Shaping a nanobody against a MarR family regulator

The starting design is a nanobody that sits against a largely helical face of its target, a MarR family winged helix-turn-helix transcriptional regulator from Ezakiella. Every structure here is modeled, and every verdict on binding is a prediction drawn from those models, not a measurement.

Target sequence: MNEEITKTVVSMHHMIAHIDSKIEVIAKRFGVTLSQYFVLEALHNNGELAVNELQEEILDSNAAISLVIKNLEKHKLISRRLDDEDRRKNLLSLTDFGRDVIERAYPKVLEMYEEELQVYSPEEIQTLKKLIAKYERA

Starting nanobody: QVQLVESGGGLVQPRGSLRLSCAASGFTVDDYPNSWYRQAPGKEREMVSTILPLTDDTNYSDSVKGRFTISRDNAKNTVYLHMNSLKPEDTAVYYCNADYGNEDPWGQGTQVTVSS

A model of the two together, with the target as the first chain:
Amino acid sequence: MNEEITKTVVSMHHMIAHIDSKIEVIAKRFGVTLSQYFVLEALHNNGELAVNELQEEILDSNAAISLVIKNLEKHKLISRRLDDEDRRKNLLSLTDFGRDVIERAYPKVLEMYEEELQVYSPEEIQTLKKLIAKYERA
Amino acid sequence: QVQLVESGGGLVQPRGSLRLSCAASGFTVDDYPNSWYRQAPGKEREMVSTILPLTDDTNYSDSVKGRFTISRDNAKNTVYLHMNSLKPEDTAVYYCNADYGNEDPWGQGTQVTVSS
Repeated sequence: MNEEITKTVVSMHHMIAHIDSKIEVIAKRFGVTLSQYFVLEALHNNGELAVNELQEEILDSNAAISLVIKNLEKHKLISRRLDDEDRRKNLLSLTDFGRDVIERAYPKVLEMYEEELQVYSPEEIQTLKKLIAKYERA
Repeated sequence: QVQLVESGGGLVQPRGSLRLSCAASGFTVDDYPNSWYRQAPGKEREMVSTILPLTDDTNYSDSVKGRFTISRDNAKNTVYLHMNSLKPEDTAVYYCNADYGNEDPWGQGTQVTVSS
């Protein structure tokens, strides 16, 4: 029983690492790292975010977020402004250049997700979704 | 071992042209974003242009758009900035930079002076 739980967790790690490696390959074709891609994706999907909100949204829990943001700003893929109401808040958004990049990369990543998960039936995807949601609610 | 060397600066008349070079060693320019920046006396360093690897997508600041062109020669491992229709306000030290891993390499800069 404990061996079954351990094997399951290890398998989930391998699955996610495999998917992330494919995202990284796609991101590289658009001139960005995996961590940079996740920042662009988060801003694409959520619009303007404060830095702490961005940290909560990104899928790369191991990212050194400040370095990733610095490099994206340096190459003008994102921009920063101070919040008018709270001048200690830094708000991040896509530039037109950053938007062009993520709008071309994001559909390819979505297509890859569909290809990777073709091994599951629609019913199995719904079951997986329920099991993951059960964990997230605990 | 990672190094960027700018060259090609000089004194030029208004409406003149220059080509700046950024020669890289220790890494391949087509693997990373590369940018040109400039810094005029008493001003902050500002982005001029960026070129992305592989796609060759380019971006320009509004002040130089239509006058400057960034390009890359992979055989020479060099990034160029072609500057046309130069104005006195383009006078600055020009730096190139690459997003190389955890390092943030900059060159020593090359002076461009446009006479007024």

Numbering runs sequentially along each chain and follows no antibody scheme. In the nanobody's CDR1, P33 rests on target H75 and S35 hydrogen-bonds to it. Framework residues Y37 and M47 meet target K74 and K76. CDR2 covers target K28 through G31 and gathers around target F97. CDR3 supplies polar contacts to target Q36, K70, N71 and K74.

Each mutant is compared with the working design, the best so far, which at first is the starting design. All changes are in the nanobody.

What happens with N59G in CDR2 and A98R and D104E in CDR3?

Result: Predicted affinity decreases. The model cannot place this mutant reliably, so only the old contacts offer clues. Glycine removes the side chain that lay on target F97, and arginine brings positive charge near target K74. Glutamate keeps the charge that paired with target K70 and K74, but lengthens its reach.

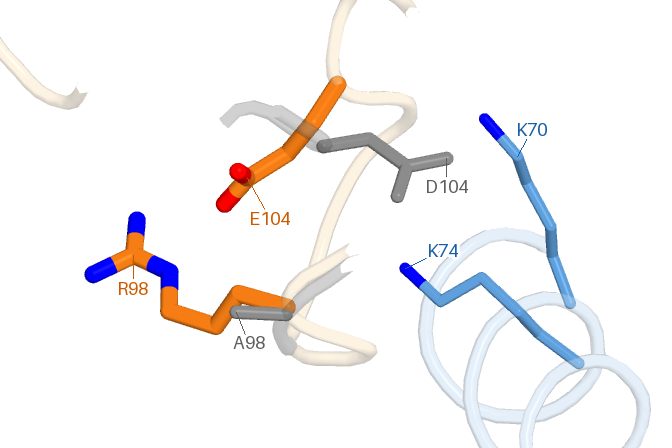
D104E and A98R beside target K70 and K74, with old side chains gray, new ones orange and target residues blue. In every panel, a dashed line is a polar contact in that particular model; the description keeps to bonds found in a majority of the models.

How does the nanobody fare with P33A in CDR1 plus T58N and N59F in CDR2?

Result: It is less likely to bind, by the model, and its pose is uncertain. Alanine offers target H75 less surface than proline did. Binder N59 lay against target F97 and T58 only grazed it. Another aromatic ring might seem a natural partner there, but this combination gains nothing from it.

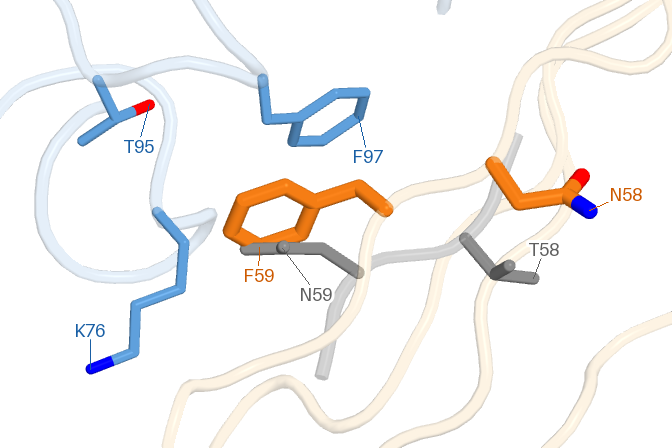
N59F and T58N with target K76, T95 and F97.

What comes of L52T, T58H and N59S in CDR2, together with N97V in CDR3?

Result: The changes are predicted to impair binding severely, and no dependable pose emerges. Binder L52 and N59 both leaned on target F97, and their smaller replacements probably cover it less well. Valine's side chain also cannot make the hydrogen bond that binder N97 made to target K74.

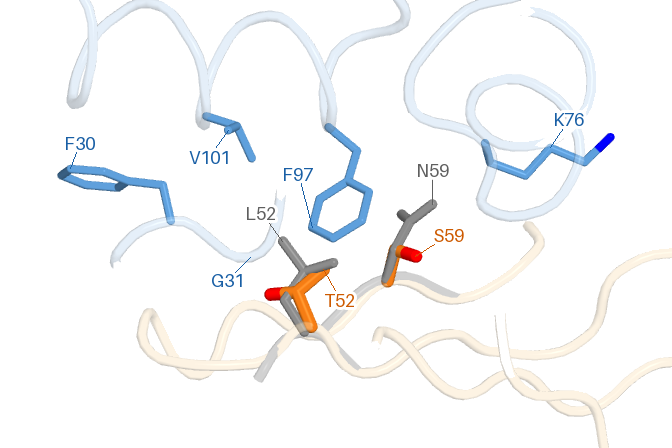
L52T and N59S with target F30, G31, K76, F97 and V101.

Next, what of P53N and T58Y in CDR2, with D99S and D104Q in CDR3?

Result: This set is predicted to diminish binding. Binder P53 sat against target G31, D99 hydrogen-bonded to target Q36 and N71, and D104 formed salt bridges with target K70 and K74. Removing negative charge beside those lysines may be costly, though the mutant's pose is too uncertain to tell.

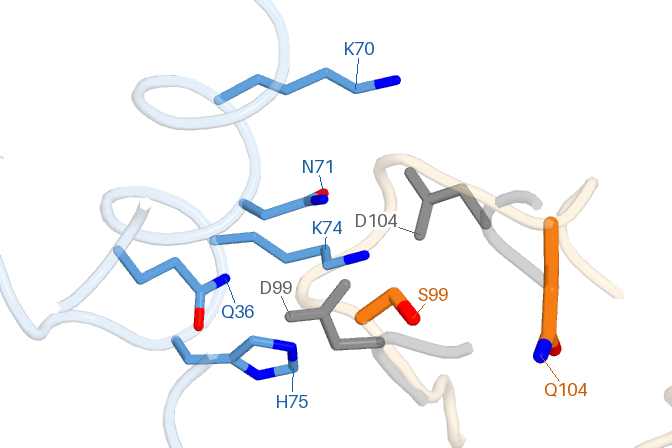
D99S and D104Q with target Q36, K70, N71, K74 and H75.

What follows from S35D in CDR1 and D99E and N102K in CDR3?

Result: Predicted affinity decreases sharply, and the model settles on no clear arrangement. Binder S35 made a short-reach hydrogen bond to target H75, and a larger, charged aspartate may not fit that spot. Glutamate could also disturb the bonds of binder D99, while N102 had only brushed target L67.

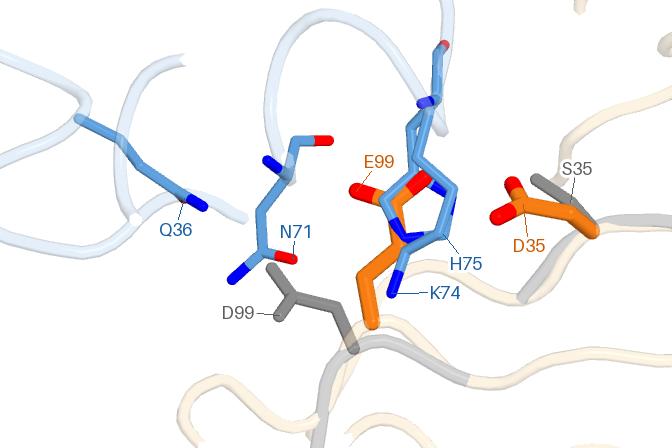
D99E and S35D with target Q36, N71, K74 and H75.

How do P33Q in CDR1 and N97S and A98G in CDR3 play out?

Result: They are predicted to boost binding greatly, and this mutant becomes the working design. Binder Q33 still lies on target H75, but its amide adds hydrogen bonds to target Q36 and the backbone of target G31, which proline could not make.

Binder S97 keeps the hydrogen bond to target K74, and G98 adds another through its backbone, perhaps because smaller residues let the loop settle around the lysine. Binder D99 loses its bonds to target Q36 and N71. Since the changes come together, none can take sole credit.

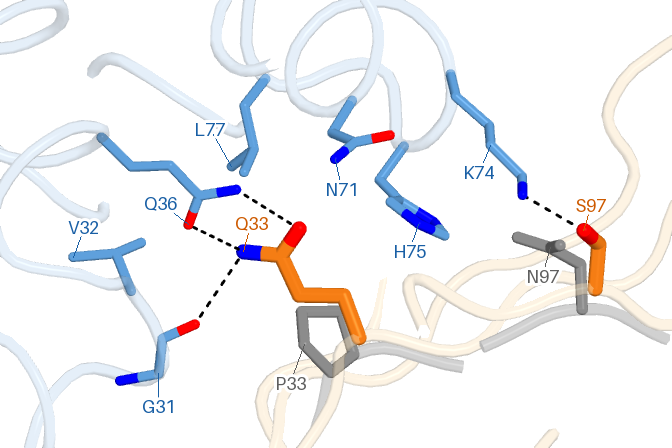
P33Q and N97S with target G31, Q36, N71, K74 and H75.

What is the effect of V29F and N34M in CDR1, alongside L54G in CDR2?

Result: The mutant is more likely to bind, by the model, and takes over as the working design. The changed residues' own contacts do not explain this: binder F29 makes no lasting contact, M34 only skims target H75, and G54 gives up leucine's contact with target K28.

The gains appear elsewhere. Binder D31 now forms a salt bridge with target K28, and L52 reaches target L77. Removing the leucine may free the lysine to pair with the aspartate.

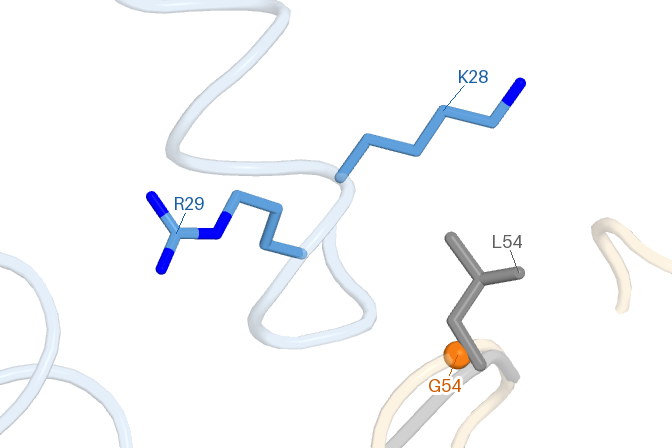
L54G with target K28 and R29.

Where do L52V and P53L in CDR2, plus D104G in CDR3, lead?

Result: They are predicted to diminish binding greatly, leaving no trustworthy pose. Valine may be too short to span target L77 and F97 as binder L52 does. Losing proline could loosen the loop against target G31, and glycine removes the charge that paired with target K70 and K74.

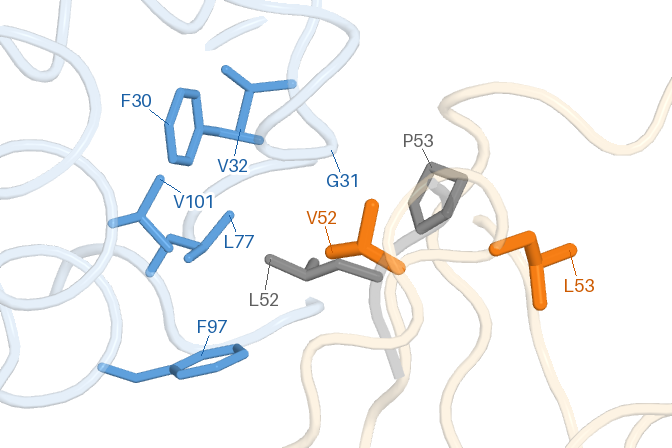
L52V and P53L with target F30, G31, L77 and F97.

What about D57F in CDR2, with S97D, E103L and D104N in CDR3?

Result: By the model, this mutant is far less likely to bind, and its placement is unresolved. It gives up the acids that paired with target R104, K70 and K74. An aspartate at binder position 97 might seem suited to target K74, but it does not rescue the set. The phenylalanine may also crowd target F97.

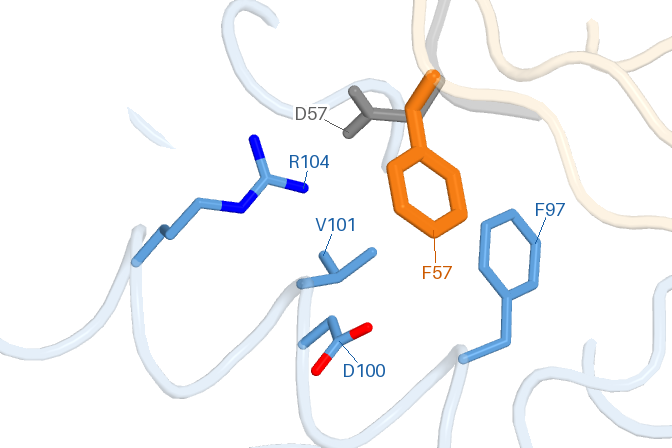
D57F with target F97, D100, V101 and R104.

What do D99E, G101E and N102R, all in CDR3, bring?

Result: Predicted affinity decreases. Binder E99 gains a hydrogen bond to target N71 and contact with H75, R102 settles on target L67, and E101 lightly touches L67 and N71. These added contacts do not explain the decline, a reminder that touching more of the target need not make a better design.

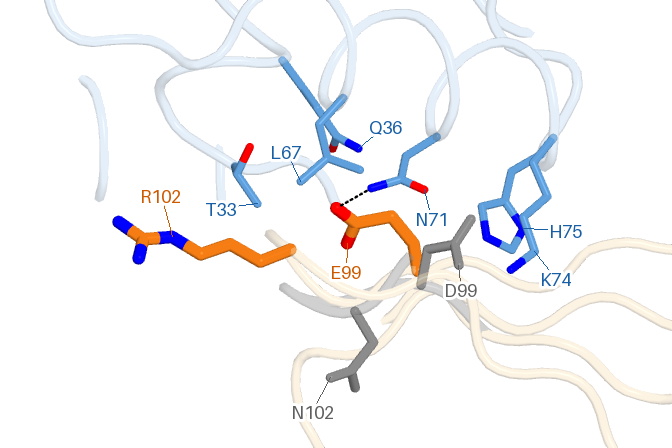
D99E and N102R with target Q36, L67, N71, K74 and H75.

How does the design respond to T55I, D56G and D57A in CDR2 and G101D in CDR3?

Result: These changes are predicted to improve binding and are carried into the working design. Binder T55 rested on target F30, whereas I55 lies across both R29 and F30 and forms a backbone-to-backbone hydrogen bond with R29. Its larger nonpolar side chain plausibly suits the aromatic ring and the arginine's hydrocarbon stem.

Binder A57 stays on target F97 but loses the salt bridge to target R104, and binder D104 loses its bridge to target K70, so neither pairing seems essential. Binder G56 has no stable contact, and D101 just grazes target L67.

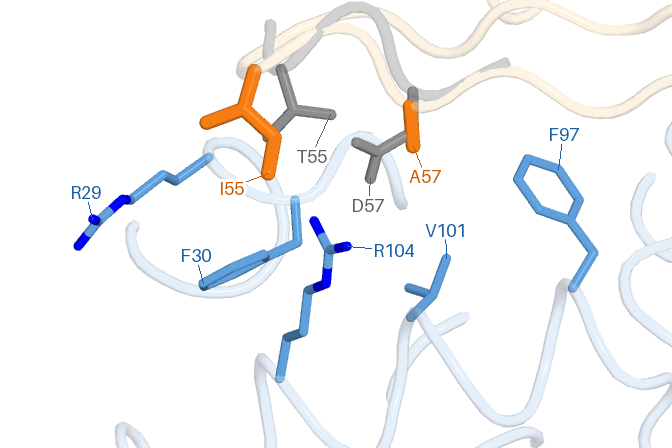
T55I and D57A with target R29, F30, F97, V101 and R104.

What if I55T, S97N and G98A restore the starting residues at those positions?

Result: Predicted affinity decreases steeply, and the pose becomes unreliable. The reversal puts at risk the hold of binder I55 on target R29 and F30, and the hydrogen bonds from S97 and G98 to target K74. Threonine was tolerated alongside S97 and G98 earlier, which suggests, without proving, that the small CDR3 pair matters.

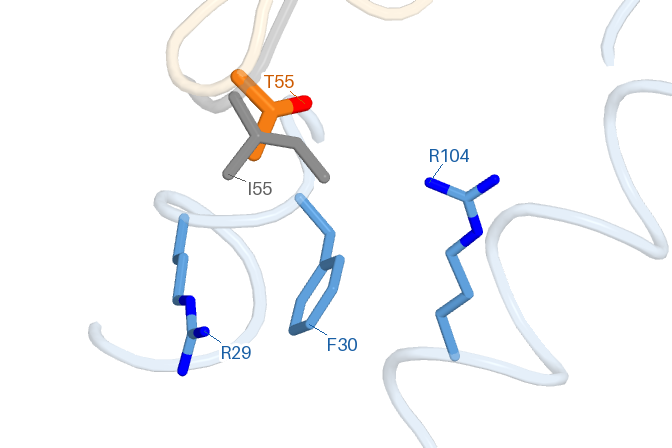
I55T with target R29, F30 and R104.

What becomes of a mutant with L52Y in CDR2 and D99Y and Y100P in CDR3?

Result: It is much less likely to bind, by the model, which finds no convincing placement. Tyrosine may be too bulky where binder L52 fits against target L77 and F97. Binder D99, which by now hydrogen-bonds to target H75, also gives way to a large ring, and proline could distort CDR3.

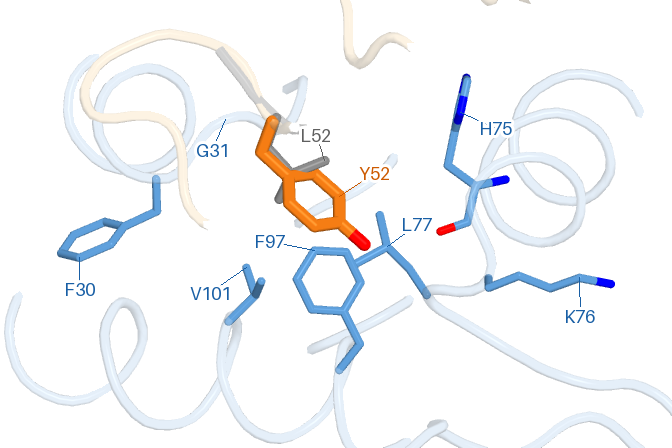
L52Y with target F30, G31, H75, L77 and F97.

And G54D, T58R and N59S, all within CDR2?

Result: The combination is predicted to impair binding heavily, with no well-defined pose. Binder G54 only skirts target K28 and R29, so an acid there looks appealing, but the loop may need glycine's flexibility. Serine shortens the side chain of binder N59 on target F97, and arginine adds bulk beside it.

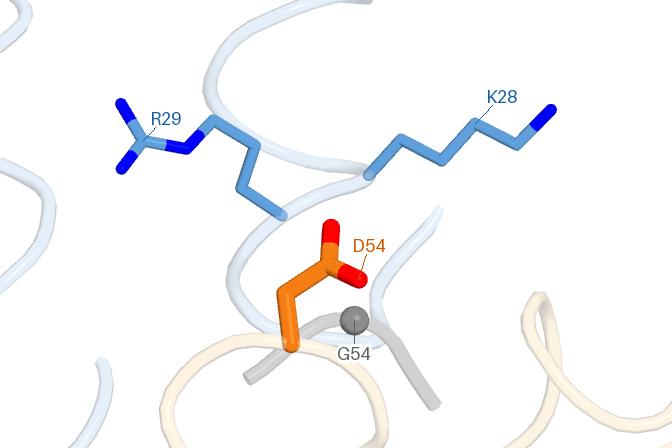
G54D with target K28 and R29.

What do T50I and T58G in CDR2, with D99Q in CDR3, do?

Result: Predicted affinity decreases greatly, and the new contacts cannot be read with confidence. Binder T50 sits against both target H75 and F97, where isoleucine may be too large. Glutamine alters the length and charge of the side chain bonded to target H75, and glycine may loosen the strand beside F97.

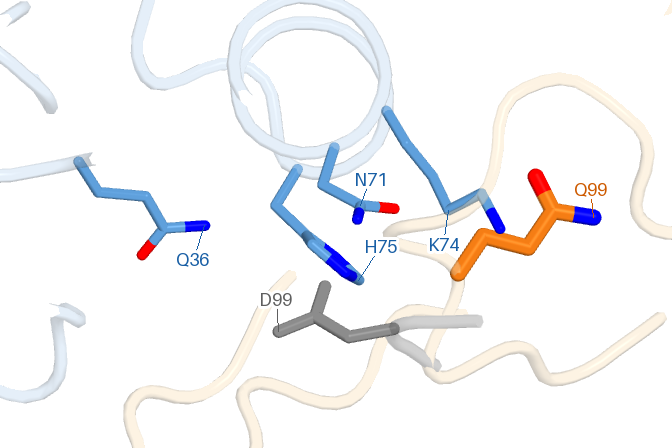
D99Q with target Q36, N71, K74 and H75.

The best design overall carries V29F, P33Q, N34M, L54G, T55I, D56G, D57A, N97S, A98G and G101D. It is far more likely to bind than the starting design, by the model, and its interface is predicted with confidence.

Final nanobody: QVQLVESGGGLVQPRGSLRLSCAASGFTFDDYQMSWYRQAPGKEREMVSTILPGIGATNYSDSVKGRFTISRDNAKNTVYLHMNSLKPEDTAVYYCSGDYDNEDPWGQGTQVTVSS

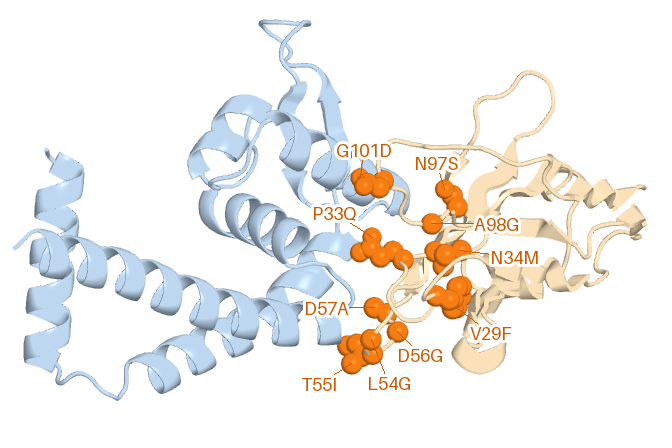
The whole final complex, with the target pale blue, the nanobody pale orange and side chains that differ from the start as orange spheres.

The predictions favor a compact polar setting for target K74: small residues at binder 97 and 98, an aspartate at 104, and Y37 bonding to the lysine's backbone. Target H75 takes hydrogen bonds from binder S35 and D99, while Q33 lies across it to reach target G31 and Q36.

On the other side, the models favor modest side chains around target F97, namely binder T50, L52, A57 and N59, with the leucine also meeting target L77. They also favor nonpolar I55 on target R29 and F30, proline at 53 against target G31, glycine at 54, and an acid at 31 for target K28.

The predictions argue against resizing binder L52, enlarging the residues at 97 and 98, removing the acid at 104, or replacing N59 or D99. Each of those warnings comes from changes made in groups, so no single substitution is shown to be responsible.